The binder covers a stretch of β-sheet, along with neighbouring loops and part of a helix, on small ribosomal subunit protein bS6 from Nitrospina sp. This surface mixes hydrophobic side chains with polar and positively charged ones.

Target sequence: MRSYQSVLIVKSDLDEAQVDRVLEKITEFLSKNNGSILKAEKWGKKRLAYRINKSRFGYYLNVYHTCESLKVPALEAAYKLYDLILKFLVIRLTDKQLELAMEHEYEVEAEEKKRSHVR

Starting design, a 77-residue minibinder: MTEEEAKKAVIKILEKLGIKNYKITLEKSDGDEYTFLVYPEKEPPIIFTVHADYEDGLIIVEVLIGNKPQIFEFPLQ

Co-folded model of the target and the binder:
């Protein structure tokens, strides 16, 4: 049992209820692969560096979770088959890296304030 | 694009961001895409995704620090 971060880009035209359903589905994928969510964050709609499925935008989800390391390929296969997920990355974290990541409360307003013209 | 070219782009961005003490690990490569994880001393890992866009002659880098992606572009060499 190891700790992971899944960064997922989902279709950007989803409303909040649909995003919540995607998170429910991610929770199911984790449960079927002997994992569980530690923290889920909705990072919101962002411009993509390059097009994914003809879209220039994606909705970012960040999930800190557990998973059996041998089950990570099955988790990734489940992500790949789910049509609302455009791209994903599963990153293994050490306990210290997880602790540092979990301590970060996003200063979304402060970081966005430095660039603050993103409206 | 080679791994070394992609890594140079990552290092250039780290310099622009003022990040000095770090370790870089190649996490994934897939043809025209390289994903690097950068581990600063007292911060969570930073995700760099480096793409070669041969159509436009660019190296395109997404830097994910926390919840805000930033995009950098360099000419392909």
């Amino acid at each position: 049992m190891r700790s992971y971060q899944s960064v997922l880009i989902v279709k950007s035209d989803l409303d909040e209820a649909q995003v919540d359903r995607v998170l429910e589905k991610i929770t199911e994928f984790l449960s079927k692969n002997n994992g569980s969510i530690l923290k889920a964050e909705k990072w919101g709609k962002k411009r993509l560096a390059y097009r994914i499925n003809k879209s220039r935008f994606g909705y970012y989800l960040n999930v800190y979770h557990t998973c059996e390391s041998l089950k990570v390929p099955a988790l990734e296969a489940a992500y790949k088959l789910y049509d609302l997920i455009l791209k994903f990355l599963v990153i293994r974290l050490t306990d210290k890296q997880l602790e540092l990541a979990m301590e970060h409360e996003y200063e979304v307003e402060a970081e966005e304030k430095k660039r603050s013209h993103v409206r | 694009m080679t791994e070394e070219e992609a890594k140079k782009a990552v290092i250039k961005i780290l310099e622009k961001l003022g990040i000095k003490n770090y370790k870089i690990t190649l996490e994934k490569s897939d043809g025209d895409e390289y994903t690097f994880l950068v581990y600063p001393e007292k911060e969570p890992p930073i995700i760099f995704t480096v793409h070669a866009d041969y159509e436009d002659g660019l190296i395109i880098v997404e830097v994910l620090i926390g919840n805000k992606p930033q995009i950098f572009e360099f000419p392909l060499q």

At the start, binder T35, L37 and I47 lie across the strand bearing target L89 and I91. Binder Y39 and P44 meet the target helix around Q97 to A101, while the binder's fourth and fifth strands and the loop between them reach target W43, K46, A49 and Y60. Binder E33 pairs with target K87.

The structures described here, and every verdict on whether a substitution helps, harms or leaves binding alone, come from computation rather than measurement. Each round modifies the best design so far, called the baseline, and is compared with it.

Problem 1. What happens when the binder receives I47→M in strand 3, N67→F in a loop and Q70→E in strand 5?

Solution. The variant is predicted to bind much more weakly, and the baseline stays. Binder I47 originally rests on target L89 and I91, N67 touches target W43 and hydrogen-bonds through its backbone to K46, and Q70 has no lasting partner. The variant cannot be placed reliably on the target, so its contacts are unknown and no single substitution can be blamed.

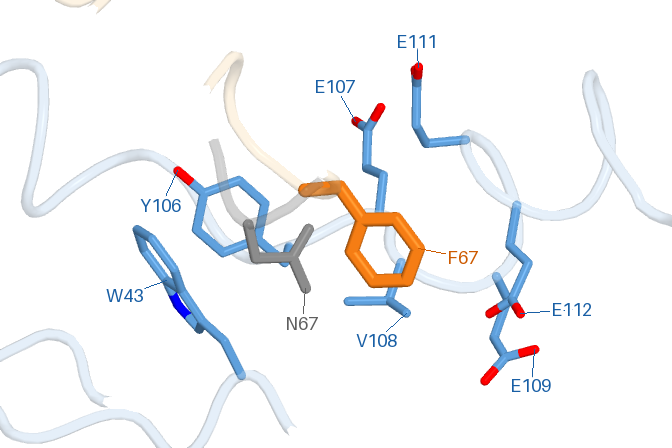
N67→F near target W43, Y106 and E107, with the variant laid onto the earlier pose; the old side chain is gray, the new one orange and the target's residues blue. These views use one predicted model apiece and draw its polar contacts as dashes; the text goes by what most predictions agree on, which may be fewer bonds.

Problem 2. How does the design fare with K42→H in a loop, L64→Y in strand 4 and I71→A in strand 5?

Solution. It is expected to be a weaker binder and is set aside. In the baseline, K42 grazes target L100, L64 sits against target V7 and W43, and I71 covers target A49. No dependable model of the new complex emerges. Crowding by tyrosine or lost hydrophobic cover with alanine could each contribute.

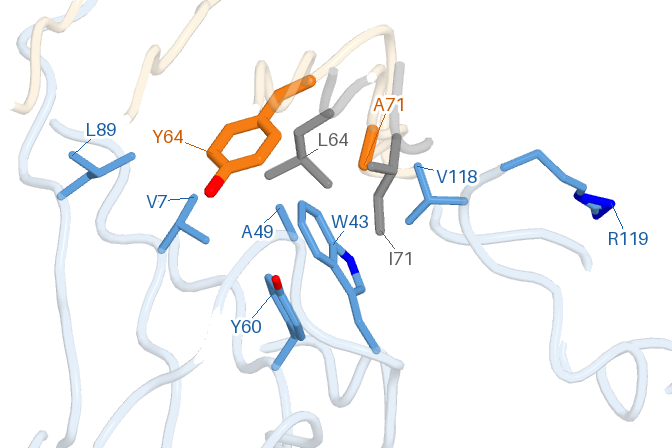
L64→Y and I71→A with target V7, W43, A49 and Y60.

Problem 3. What follows from T35→V and I47→W, on adjacent strands?

Solution. The pair is predicted to destabilize the complex greatly and is dropped. Both original residues lean on target L89, and binder I47 also reaches I91. The variant's position is uncertain. Valine is about the size of threonine, so the bulky tryptophan is the likelier culprit, though it is not tested alone.

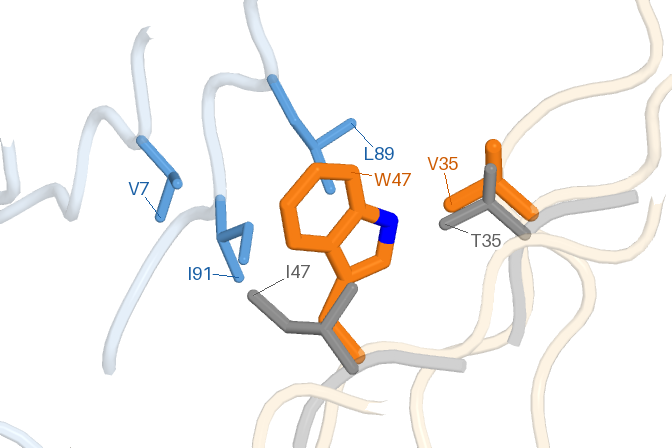
I47→W and T35→V beside target V7, L89 and I91.

Problem 4. What is the effect of E33→W in strand 2 with the loop substitutions P44→Q and N67→I?

Solution. This design is expected to be a much weaker binder, so the starting design remains the baseline. Tryptophan cannot reproduce the salt bridge from binder E33 to target K87, and E33 also hydrogen-bonds to target Y50. The other substitutions replace residues lying against the target helix and W43. Without a trustworthy pose, their shares of the damage remain unknown.

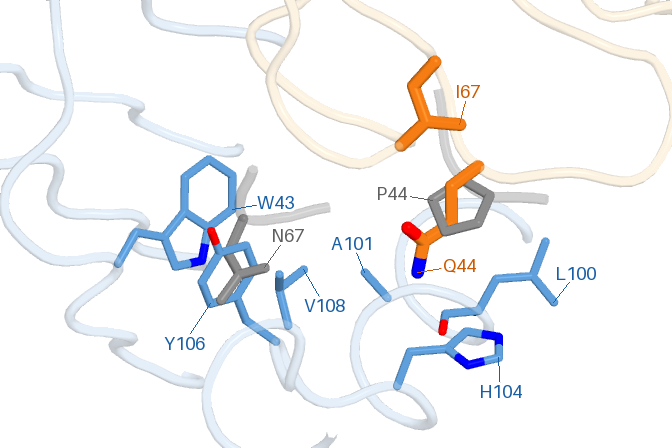
P44→Q and N67→I with target W43, L100, A101 and H104.

Problem 5. What does P44→L do on its own?

Solution. The variant is predicted to bind more tightly and becomes the baseline. Proline touches target L100, A101 and H104; leucine meets Q97 and A101 as the binder shifts position. A longer, more flexible hydrophobic side chain may fit this helix better, although the shift itself could account for some of the gain.

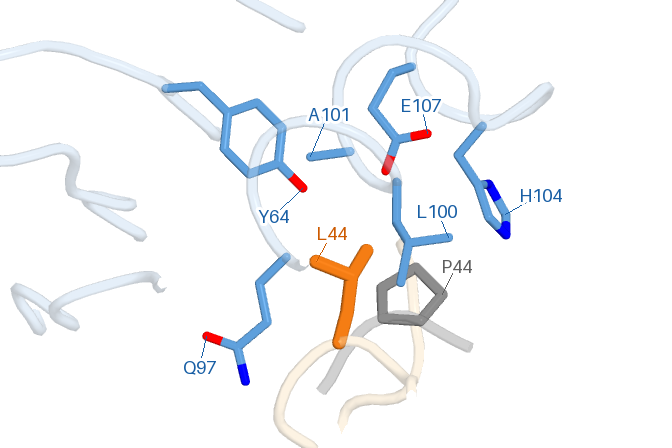
P44→L beside target Q97, L100, A101 and H104.

Problem 6. How does I71→L, in strand 5, compare with the baseline?

Solution. It is predicted to bind more weakly, so isoleucine stays. Both side chains rest on target A49, and the contacts do not explain the difference. Isoleucine's general preference for β-strands may play a part in this setting.

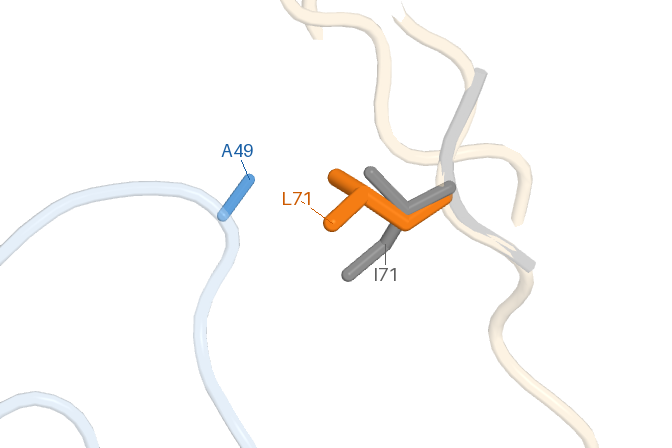
I71→L next to target A49.

Problem 7. What results from Y39→F in strand 2 together with P69→Q in strand 5?

Solution. The pair is predicted to stabilize the complex greatly, and both are carried forward. Binder Y39 only brushes target I91 and Q97 in the baseline, whereas F39 settles against Q97. Binder Q69 keeps proline's contact with target K46 and adds a hydrogen bond to the backbone of R47. Meanwhile, binder L64 moves from target W43 to target Y60. The new bond, closer packing and removal of a proline from a strand are all plausible benefits, but neither substitution can be credited separately.

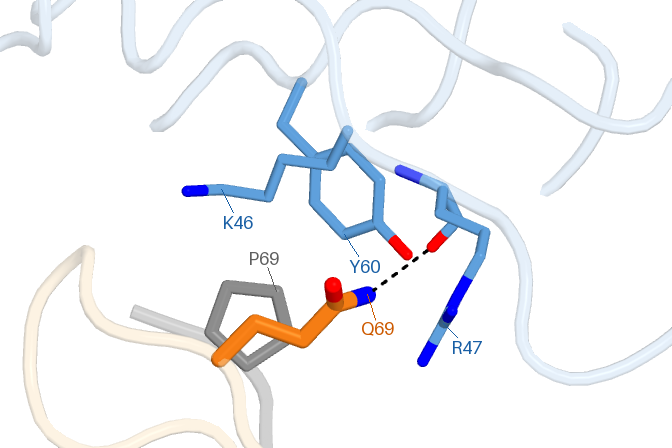
P69→Q with target K46, R47 and Y60.

Problem 8. What does the binder's I60→Y, in strand 4, change?

Solution. The result is expected to be a stronger binder and is adopted. Isoleucine touches target A49, while the tyrosine spans target A49 and Y50. Wider coverage of this loop might help, but so might simply replacing isoleucine's β-branched shape; this comparison cannot separate the two.

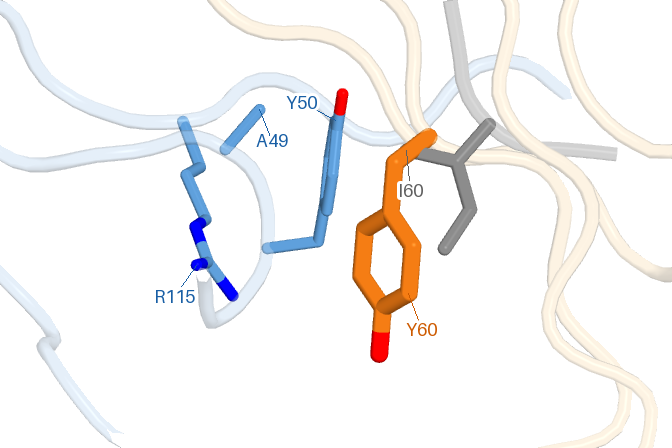
Binder I60→Y near target A49, Y50 and R115.

Problem 9. How does the complex respond to E33→Q in strand 2?

Solution. The substitution is predicted to destabilize it, and E33 is retained. Glutamate forms a salt bridge with target K87 and a hydrogen bond with Y50; glutamine keeps only a hydrogen bond to K87. Binder Y60 also loses target Y50, although binder K28, I47 and T49 gain contacts with target F88, V7 and Y50, respectively. Since glutamine has nearly the same shape, the negative charge probably matters.

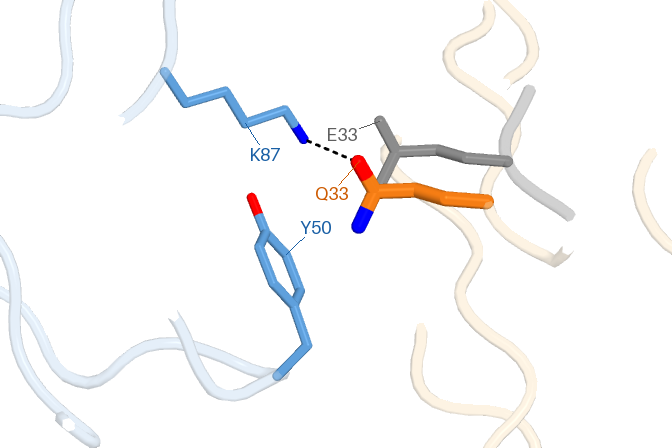
E33→Q with target Y50 and K87.

Problem 10. What comes of the loop substitution N67→P?

Solution. Predicted binding is about the same, and the baseline is unchanged. Proline preserves the contact with target W43 and the backbone hydrogen bond to K46, and still touches Y106. It gives up asparagine's hydrogen bond to the backbone of target E107 and meets E109 instead, which suggests that this bond is dispensable.

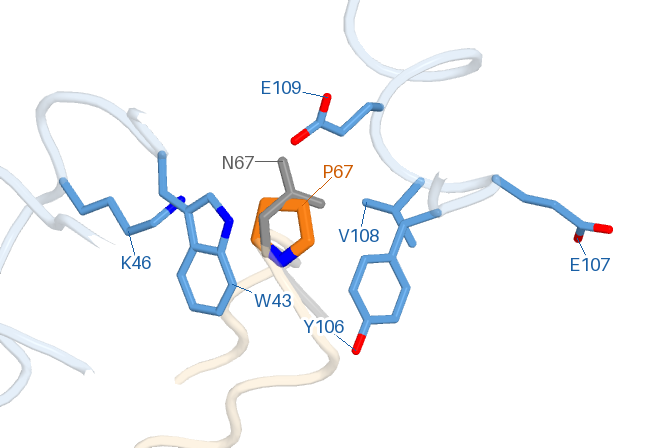
N67→P among target W43, K46, Y106, E107 and E109.

Problem 11. What happens with Y60→L in the binder's strand 4?

Solution. The variant is expected to bind about equally well, and tyrosine stays. Leucine holds on to target A49 but loses Y50, so the Y50 contact alone is unlikely to explain round 8. Perhaps this site prefers side chains that, unlike isoleucine, do not branch right beside the backbone.

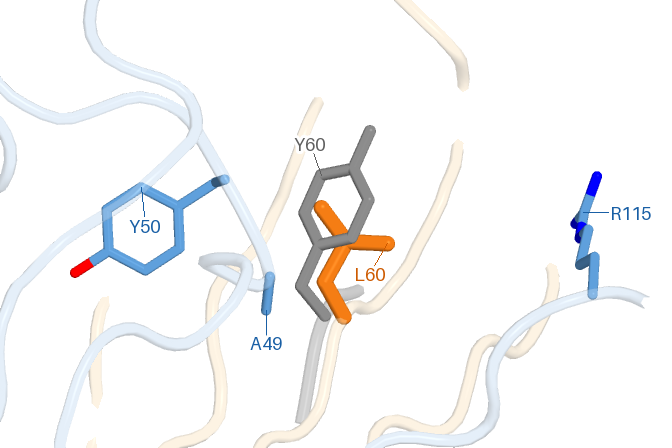
Binder Y60→L near target A49, Y50 and R115.

Problem 12. How do L37→R in strand 2 and E73→Y in strand 5 affect the design?

Solution. It is predicted to bind more weakly, and neither is kept. Arginine still lies on target I91 and adds a hydrogen bond to the backbone of R92. Binder Y73 skims target A49, where glutamate had no regular contact. Placing a charge beside hydrophobic I91 may cost more than the bond returns, though the tyrosine could also be responsible.

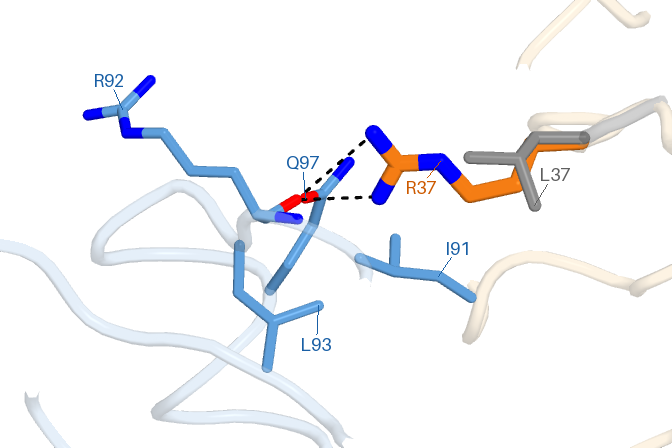
L37→R with target I91, R92, L93 and Q97.

Problem 13. What is the outcome of T25→E in strand 1?

Solution. The computed stability of the complex is essentially unchanged, and the baseline stands. Neither threonine nor glutamate engages the target consistently, which probably explains why the added charge matters little.

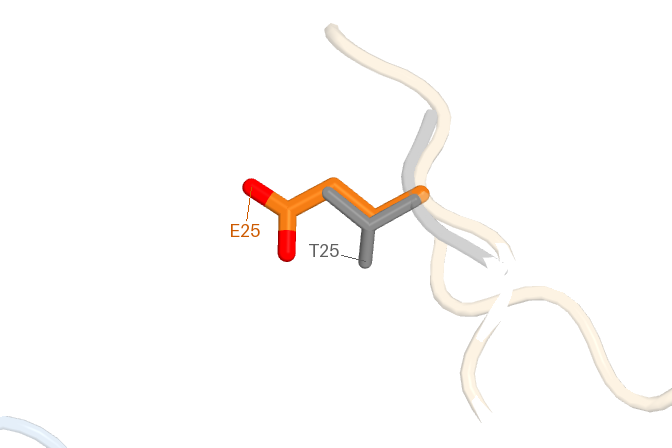
T25→E, with no target residue near enough to draw.

Problem 14. What do T49→Q in strand 3, L64→V in strand 4 and N67→T in the following loop do together?

Solution. They are predicted to destabilize the complex severely and are discarded. In the baseline, T49 lightly touches target Y50 and K87, L64 rests on target Y60, and N67 meets target W43, K46, Y106 and E107. The variant has no reliably modelled position. Valine may be too short to replace leucine, but the other substitutions are suspects too.

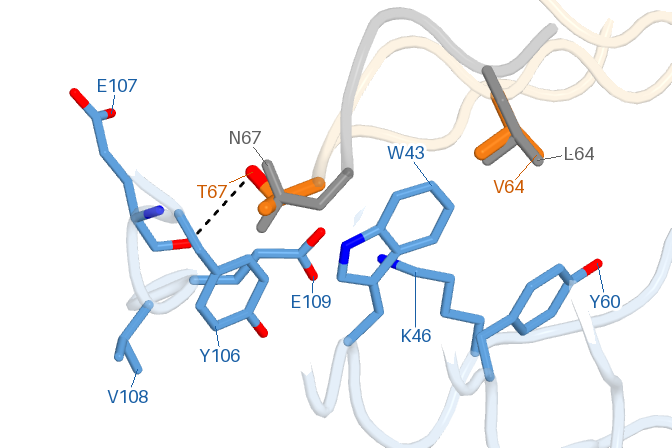
N67→T and L64→V with target W43, K46, Y60 and Y106.

Problem 15. How does the binder fare with A9→T in its helix, F39→H in strand 2 and N67→P?

Solution. It is predicted to bind more tightly, and all three enter the baseline. Binder H39 hydrogen-bonds to target Q97, which phenylalanine only leaned against. P67 keeps target W43 and K46 while letting go of Y106 and E107, and position 9 stays out of contact. Since N67→P alone was neutral, histidine's polar match with glutamine is a reasonable explanation, though no variant isolates it.

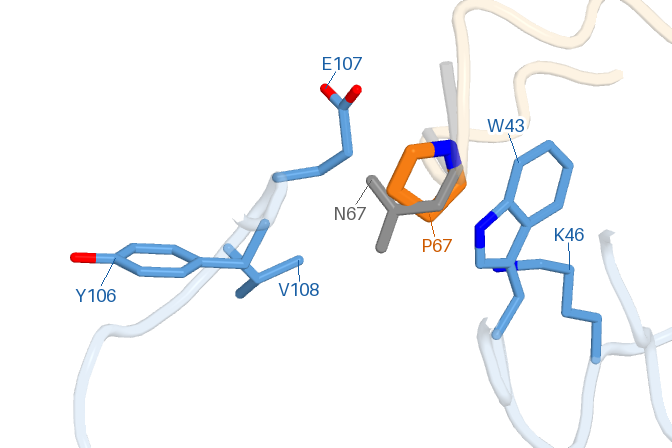
N67→P near target W43, K46, Y106 and E107.

Problem 16. What follows from T35→A in strand 2, E43→R in a loop and I71→L in strand 5?

Solution. The variant is expected to be a comparable binder and is not adopted. Binder A35 still touches target L89, R43 remains at the fringe near target L100, and L71 reaches target R47 as well as A49. Target L89 gains binder K28 but loses I47. I71→L was unfavorable alone in round 6, so its companions or the altered baseline may offset that cost.

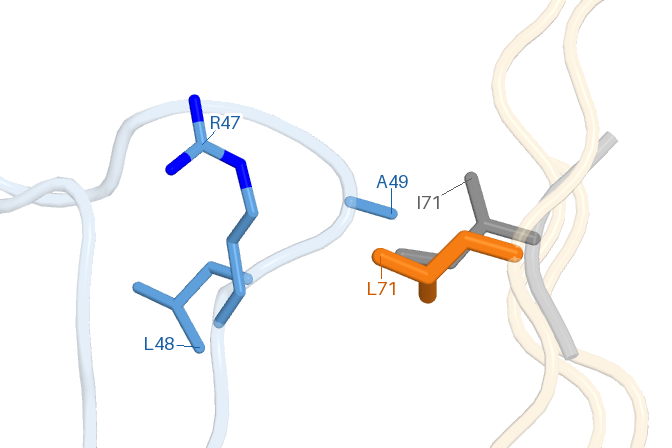
I71→L beside target R47, L48 and A49.

Problem 17. What does L64→Y do by itself?

Solution. The design is predicted to bind much more weakly, so leucine stays. Tyrosine keeps the contact with target Y60 and adds a hydrogen bond to it. However, binder E62 loses both its hydrogen bond and its packing with that residue, turning to target A49. The larger side chain appears to disrupt an arrangement worth more than the bond it supplies.

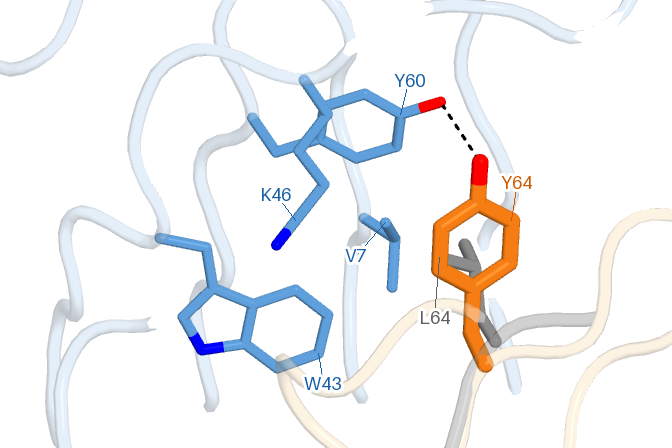
L64→Y among target V7, W43, K46 and Y60.

Problem 18. What is the effect of E43→D in a loop, I47→A in strand 3 and L64→F in strand 4?

Solution. A much weaker binder is expected, and the baseline holds. Position 43 stays marginal near target Q97 and L100. Alanine scarcely reaches target L89 and I91, which isoleucine covered, while F64 adds target W43 and K46 to its contact with target Y60. Lost packing at binder position 47, excess bulk at 64, or both could be the cause.

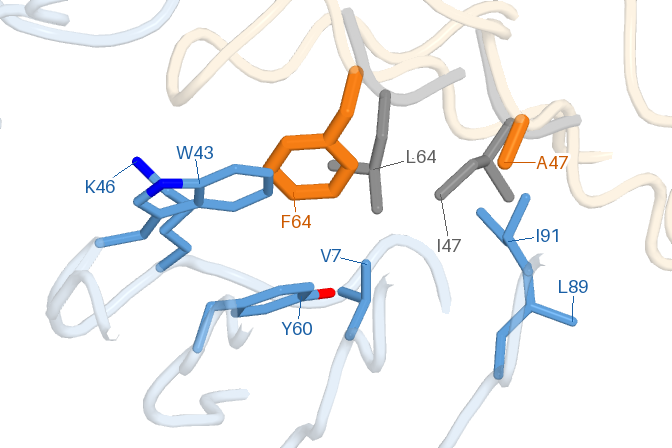
L64→F and I47→A with target W43, K46, Y60, L89 and I91.

Problem 19. What does K7→R, in the binder's helix, do?

Solution. Binding is predicted to stay about level, and lysine is retained. Neither residue has a persistent target contact, and the positive charge is conserved, so the interface probably feels little difference.

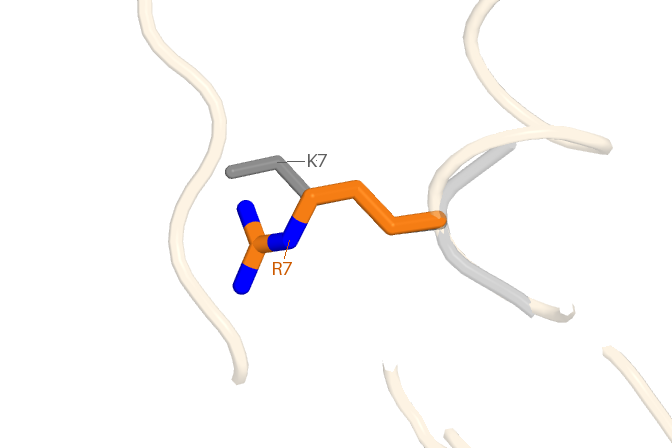
K7→R, with the old binder laid onto the new pose and no target residue close enough to show.

The best design overall comes from round 15: MTEEEAKKTVIKILEKLGIKNYKITLEKSDGDEYTFLVHPEKELPIIFTVHADYEDGLIYVEVLIGPKQQIFEFPLQ

It carries A9→T, Y39→H (by way of phenylalanine), P44→L, I60→Y, N67→P and P69→Q. It is predicted to bind much more tightly than the starting design, and its interface is modelled with confidence.

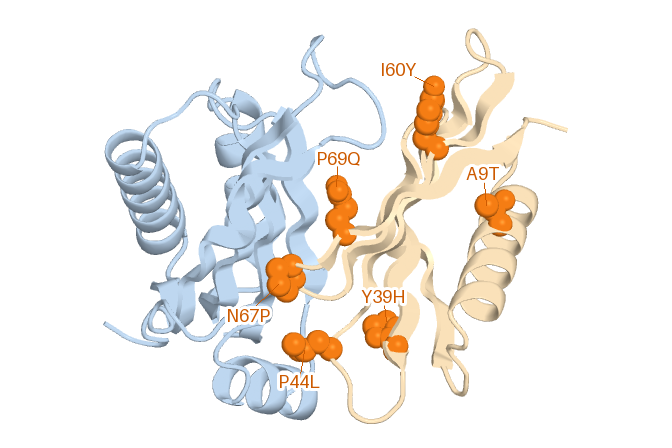
The whole final complex, with the target pale blue, the binder pale orange and side chains that differ from the start as orange spheres.

For this target, the predictions favor a hydrophobic centre of moderately sized side chains, with binder L37 and I47 over the target's L89 and I91 strand and L64 against target Y60. Around it they favor specific polar partners: negatively charged E33 for target K87 and Y50, and E62 left free to hydrogen-bond to target Y60. Binder H39 at target Q97 and Q69 at the backbone of target R47 also belong to the favored design, though each arrived with other substitutions.

At the edges, the predictions prefer leucine over proline at binder position 44, facing the target helix, and tyrosine or leucine over isoleucine at binder position 60, facing target A49. Isoleucine is the safer choice at 71, and either asparagine or proline serves at 67, against target W43 and K46.

The clearest things to avoid are neutralizing binder E33 and putting tyrosine at 64. Combined substitutions also cast doubt on other replacements for L64, on changing I47, and on arginine at 37. An added hydrogen bond or contact does not ensure tighter predicted binding, especially when it displaces one already in place.